The surface this nanobody covered was a mostly helical face of its target, a DUF2294 family protein from Thermoleophilia. Much of it was alanine, with a few leucines and several charged side chains alongside. Alanine offers little more than a methyl group, so a partner can come close to the helix backbone. The structures were computed, as was every rise or fall in binding, and no experiment checked either.

The target sequence was: MQGADVPLEGPDLTEAISAAMIALYARVYDHDRTSAITYINEDVVVCILKDILTSEETRLVAEGLHGAVIDKRVAFQTETEDEFTAAIERLTQRRVVAFMSANQTSPGIASELFFLEPRDPAEPAVSALVDV

The starting nanobody was: QVQLVETGGGLVQAGGSLRLSCATSGFDLDLSLSGWYRQAPGKERELVASILGGVFIIYADSVKGRFTISRDNAKNTISLEMNSLKPDDTAVYYCNILDITKPGGNNWGQGTQVTVSS

The predicted pose of the binder on its target:
């Protein structure tokens, strides 16, 4: 990394992560009403996305076809895993060692959960304010 | 192949205004953390303003209310409107873009000098 970048910390970091997740979702789903909130506690980053379903997906859920919607969301998350984890690694400057996604269709909510490589115990944690 | 070119720097009197522009190519600005940094002689480079997506914008405390960052995806530009300039704003200003979806470091422009005289 050339030059002295000042890494994002605290609420700036969690807000940047939320914005990144929203942007990644918007690129694929063409749906601009999704909102997100991010929590960081030590080695765990959780991003909760709400209002995730497109009009078509909402119709499918109303017709009882929630399984097809879930399958499509899982495929998206699997295919996009490298971009999700890259975004977290770039913004936190920490390595992601595991990634998990979960989806709910009623209501339309997703979680993107990232496990970060543990910090050296001698190094003080710079916590996101909202989750320490 | 990526490129970043800053323009708009120069000499201005205290209280004046400048608009910096960063022409970009080879970036997806919707998926990039884009910003302006500055470095005065003998000091470390510091963040001035940063923008990601449609919902994240931050400013250094020293420029809040005076500077405005924006981006124009159609023109592939990132801009910094600087008002009420102070001599302490004198620095080389750098455009910076980080594509958050790809490995690799930050991408930096060559810099443009801003000098604010008393």

Residues were numbered sequentially along each chain, without an antibody numbering scheme. At the start, the binder's CDR1 met target Ala23, Leu24 and Arg27, and CDR2 lay along the target from Leu8 to Ala20. CDR3 reached across to target Glu83, Ala87 and Arg90. Each new design was built on, and compared with, the best one so far, the working design.

The first design carried F56W in CDR2, and computed binding went down. Binder Phe56 had rested against target Leu8, Asp12, Glu15 and Ala16. The larger tryptophan kept those neighbours and reached target Ala19, which binder Val55 stopped touching. The ring may simply have displaced a neighbour, though that exchange did not clearly explain the drop.

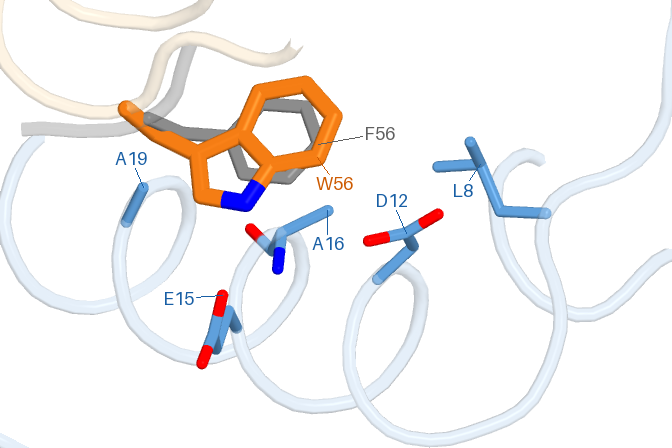
F56W is shown with the old side chain in gray, the new one in orange, and target Leu8, Asp12, Glu15, Ala16 and Ala19 in blue. Each close-up shows one of several predicted models, with close polar atoms joined by dashes; only those that persist from model to model count as bonds in the text.

Next came L52M/K102W/N106E, which scored far below the start. Binder Leu52 had covered target Ala16, Ala19 and Ala20, while the backbone of binder Lys102 had hydrogen-bonded to target Arg90, and binder Asn106 to target Asp5. A glutamate near that aspartate could have been repelled, but the variant could not be placed reliably, and no single mutation could be blamed.

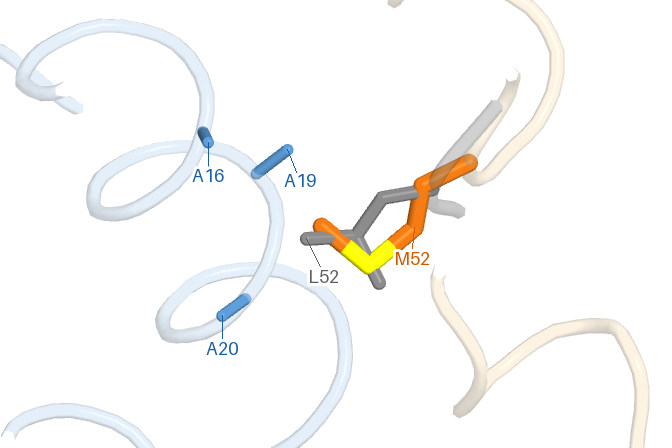
L52M is shown beside target Ala16, Ala19 and Ala20.

With L31I/F56V, computed binding fell steeply. Binder Leu31 had been CDR1's contact with target Ala23, Leu24 and Arg27, and binder Phe56 had supplied a broad ring in CDR2. Branching the first nearer its backbone and shrinking the second might have loosened either patch, but there was no dependable model of the complex to show it.

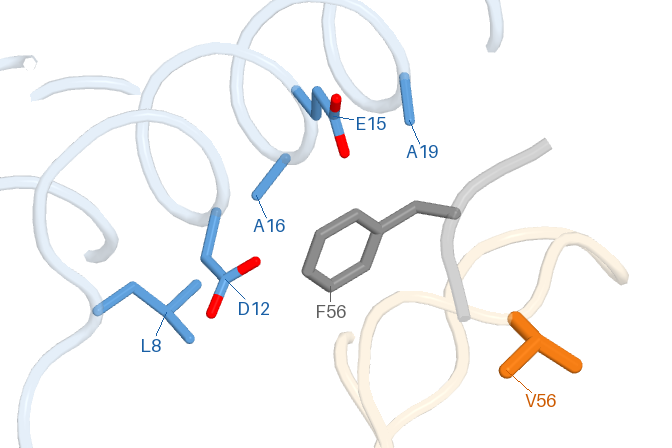
F56V, laid onto the earlier design's pose, is shown with target Leu8, Asp12, Glu15, Ala16 and Ala19.

The CDR3 mutation L98Y made the modelled interface deteriorate sharply. Binder Leu98 had leaned on target Arg90. Tyrosine kept that contact, added a hydrogen bond to it and touched target Ala4, while binder Tyr37 bonded to the backbone of target Gly3. These apparent gains did not explain the result, and the start remained the working design.

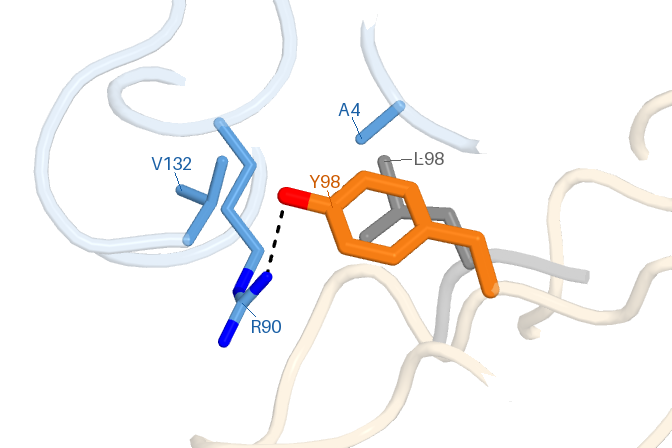
L98Y is shown with target Ala4, Arg90 and Val132.

The pair L98Y/D99E scored above the start. Binder Tyr98 still lay against target Arg90, but now hydrogen-bonded to its backbone and to target Gln93. Binder Asp99 had only grazed that arginine, whereas Glu99 bonded to it through its own backbone. In CDR1, binder Asp28 gained a salt bridge with target Arg27.

Only D99E separated this design from the previous one, so with tyrosine present, one extra methylene reversed the outcome. Since the charge was unchanged, glutamate perhaps let the loop settle differently. Both mutations entered the working design.

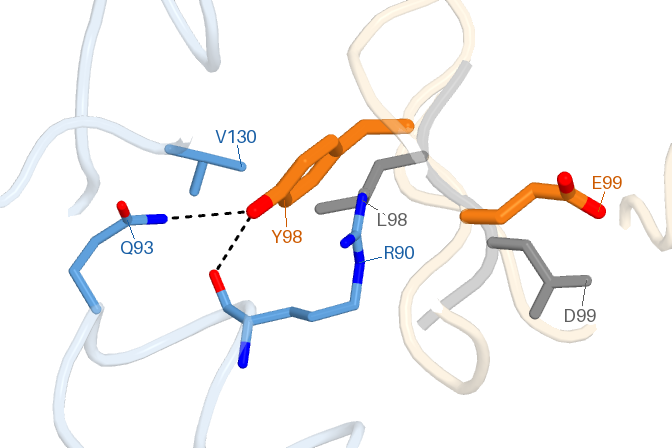
L98Y/D99E is shown with target Arg90, Gln93 and Val130.

Further along CDR3, I100L left computed binding about level. Binder Ile100 had touched target Ala20, Ala87 and Leu91, and shared a backbone-to-backbone hydrogen bond with Ala87. Leucine gave up Ala20 but held the rest, suggesting that either isomer suited this nonpolar spot. The working design kept isoleucine.

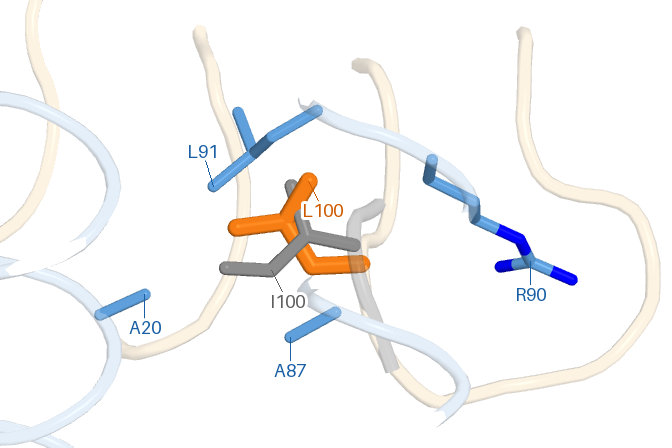
I100L is shown among target Ala20, Ala87, Arg90 and Leu91.

Computed binding went up with F56W/I58K/I100L. Binder Ile58 had scarcely reached target Leu8 and Asp12, but the positively charged Lys58 formed a salt bridge with that aspartate. Binder Trp56 kept the old ring's contacts and added a hydrogen bond to the backbone of target Asp12, which a phenyl ring cannot donate. Binder Leu100 behaved as before.

Elsewhere, binder Thr101 gained a hydrogen bond to target Glu83. CDR2 lost some contact with target Ala19 and Ala20, and binder Tyr98 lost its bond to the backbone of target Arg90. The salt bridge was a plausible source of the gain, but I58K was never tried alone. All three mutations were carried forward.

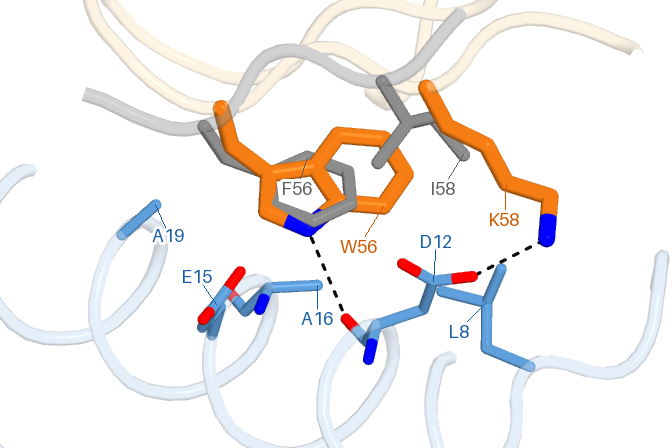
F56W/I58K is shown with target Leu8, Asp12, Glu15, Ala16 and Ala19.

T101V followed, and the modelled interface improved. Replacing the hydroxyl of binder Thr101 with a methyl removed the hydrogen bond to target Glu83 but preserved the packing there. An exposed hydrogen bond competes with water, so it may have been worth little. Binder Leu33 now met target Leu91, and the bonds around target Arg90 rearranged, with binder Tyr98 and Gly104 joining as Lys102 let go. Framework contacts with target Met1 also disappeared. Val101 stayed in the working design.

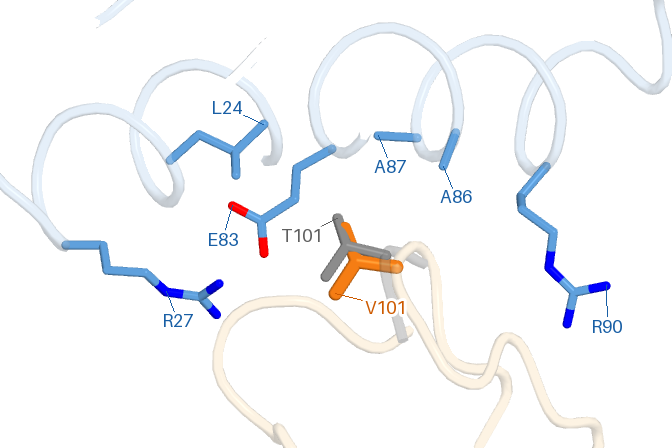
T101V is shown with target Leu24, Arg27, Glu83, Ala86, Ala87 and Arg90.

Back in CDR1, L31R scored far below the working design. Like the leucine, binder Arg31 lay against target Ala23, Leu24 and Arg27, and it even bonded to the backbone of Ala23. However, it brought a positive charge close to target Arg27, and binder Leu33 lost touch with target Leu91. Repulsion, together with the cost of holding a charge against nonpolar residues, probably outweighed the new bond.

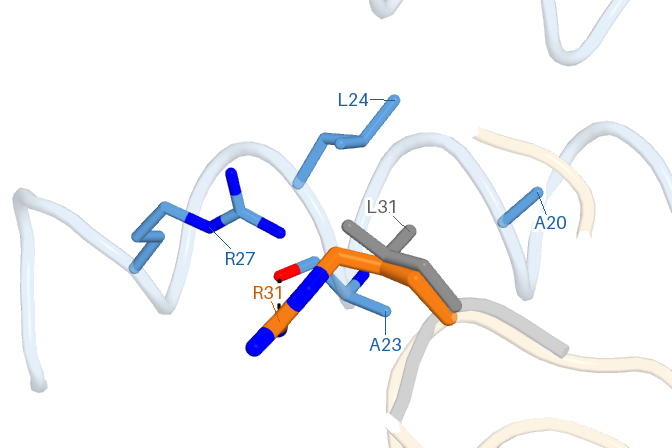
L31R is shown beside target Ala20, Ala23, Leu24 and Arg27.

K58F/G104D sent computed binding down. Binder Phe58 still touched target Asp12 but could not replace the lysine's salt bridge. In CDR3, Gly104 had bonded through its backbone to target Arg90, whereas Asp104 found no lasting contact. Binder Tyr98 and Gly105 also lost their bonds to that arginine, although Lys102 regained one. Either the missing charge or the loss of glycine's flexibility could have been responsible.

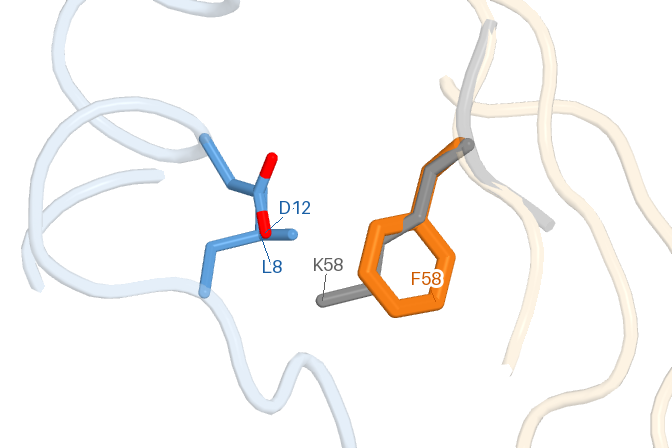
K58F is shown next to target Leu8 and Asp12.

The modelled interface deteriorated with the reversion E99D. Binder residue 99 kept its backbone bond to target Arg90, but binder Tyr98 and Gly104 lost their bonds to that residue as Lys102 gained one. The salt bridge from binder Asp28 to target Arg27 also went. This supported the idea that glutamate acted indirectly, through the way the loops sat.

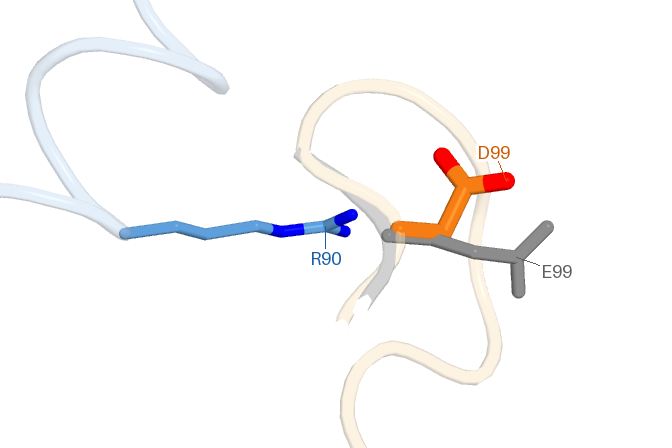
E99D is shown with target Arg90.

L31A/L100V/N106K brought a large fall in computed binding. It shortened two binder leucines, one facing target Ala23, Leu24 and Arg27, the other target Ala87 and Leu91. It also put a positive charge where binder Asn106 had brushed target Gln2, Gly3 and Arg90. Lost nonpolar contact was a reasonable guess, but the variant's placement was too uncertain to inspect.

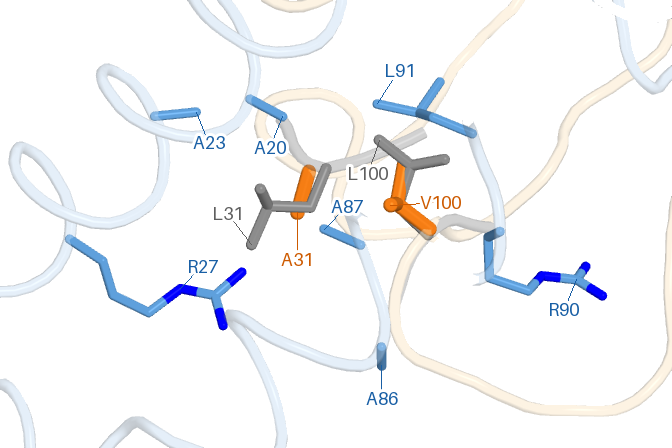
L31A/L100V, laid onto the earlier design's pose, is shown with target Ala20, Ala23, Arg27, Ala87, Arg90 and Leu91.

Another reversion, W56F, scored about even with the working design. Phenylalanine covered the same target residues, Leu8, Asp12, Glu15 and Ala16, without tryptophan's hydrogen bond. Binder Val55 recovered target Ala19, while binder Leu33 lost target Leu91. The aromatic surface therefore seemed to matter more than the extra bond. The working design retained Trp56.

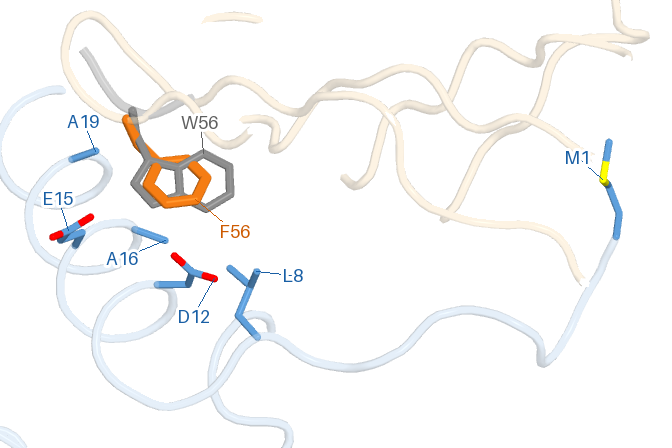
W56F is shown with target Met1, Leu8, Asp12, Glu15, Ala16 and Ala19.

With L100H alone, the modelled interface deteriorated severely. Binder Leu100 had nestled against target Ala87 and Leu91, its backbone bonded to that of Ala87, and with histidine no trustworthy arrangement of the complex emerged. A flat, polar ring was probably a poor match for so close and nonpolar a site.

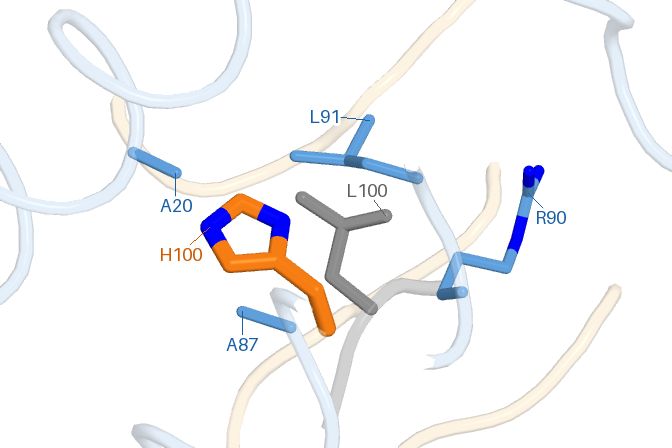
L100H is shown among target Ala20, Ala87, Arg90 and Leu91.

L31I on its own made little difference to computed binding. Binder Ile31 kept target Leu24 and exchanged target Ala23 and Arg27 for Ala20, so this patch apparently accepted either aliphatic shape. That cast suspicion on F56V in the earlier L31I/F56V design, although the background had since changed. Leu31 remained in place.

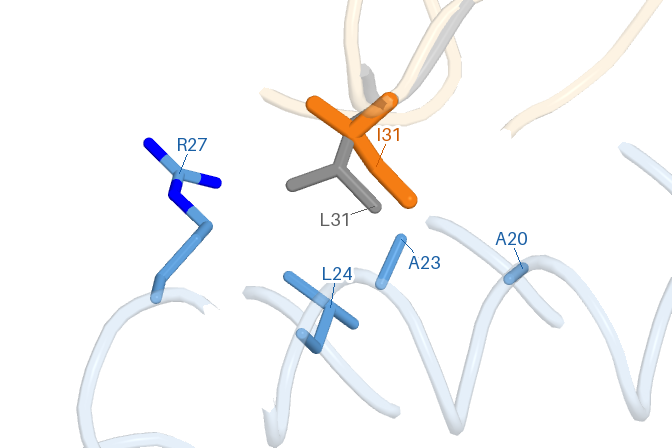
L31I is shown beside target Ala20, Ala23, Leu24 and Arg27.

W56F/Y98L/L100I restored three starting residues and scored below the working design. Binder Phe56 lost target Leu8 and the bond to Asp12, while binder Ile100 regained target Ala20. Binder Leu98 still touched target Arg90 but lost the tyrosine's bond to its backbone and the contact with target Gln2. Binder Asp28, Leu33 and Gly104 lost contacts too, as Val55 and Lys102 gained them. Because the swaps at 56 and 100 had each been roughly neutral alone, Y98L was the likeliest cause, though it was not isolated.

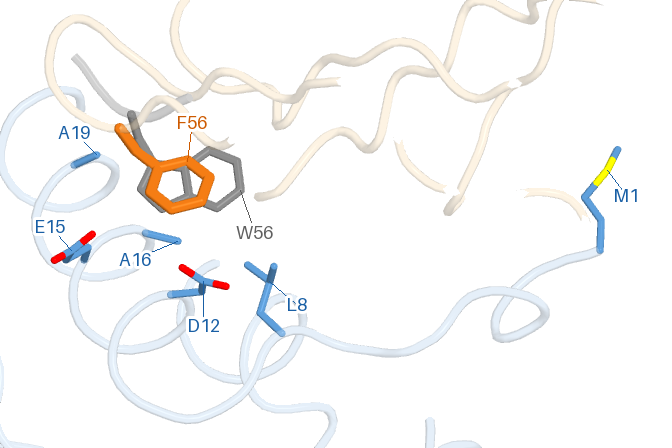
W56F is shown against target Met1, Leu8, Asp12, Glu15, Ala16 and Ala19.

For N96R/L100V, computed binding went far down. Binder Asn96 had made no consistent contact, whereas Arg96 bonded to the backbone of target Ala128 and Leu129, near the chain's end, and the nanobody shifted. Binder Val100 kept its backbone bond to target Ala87, but its shorter side chain met only target Leu91. Binder Gly104 and Gly105 released target Arg90 as Lys102 took it up. Either mutation might have unsettled CDR3.

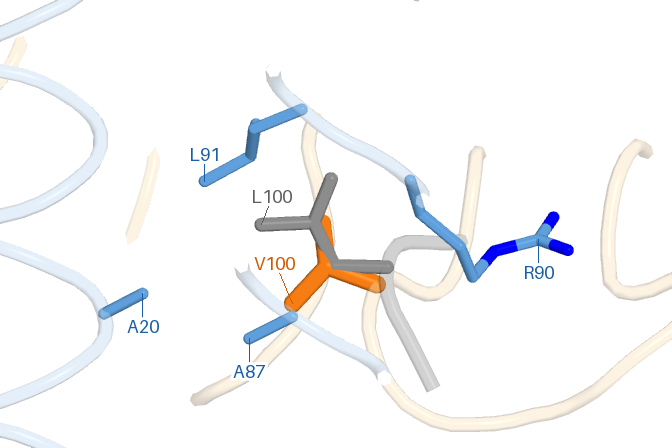
L100V is shown with target Ala20, Ala87, Arg90 and Leu91.

The best design overall was thus the one reached with T101V. It carried F56W/I58K/L98Y/D99E/I100L/V101 in place of the starting residues, that last being the T101V mutation, and it scored far above the start with a confidently predicted interface.

Its sequence was: QVQLVETGGGLVQAGGSLRLSCATSGFDLDLSLSGWYRQAPGKERELVASILGGVWIKYADSVKGRFTISRDNAKNTISLEMNSLKPDDTAVYYCNIYELVKPGGNNWGQGTQVTVSS

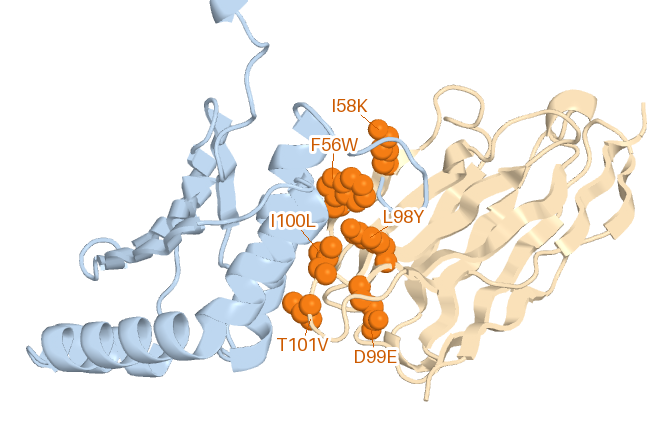
The final complex is shown with the target in pale blue, the binder in pale orange, and the side chains that differ from the start as orange spheres.

So what did this target want from a binder? The predictions favored leucine or isoleucine at binder positions 31 and 100, against the target's alanines and leucines, and valine over threonine at 101. In CDR2, where Leu52 covered more alanines, they favored an aromatic ring at 56, with no consistent advantage for tryptophan, and probably a lysine at 58 to pair with target Asp12. Around target Arg90, they favored binder Tyr98 together with Glu99, in a loop whose glycines at 104 and 105 offered backbone hydrogen bonds.

They argued against arginine at binder position 31, histidine at 100, and Tyr98 paired with Asp99. Smaller side chains at 31, 56 and 100 also looked risky, though these appeared only alongside other mutations. Throughout, an added hydrogen bond was a poor guide to computed binding, which seemed to depend more on nonpolar fit, compatible charges and the seating of CDR3.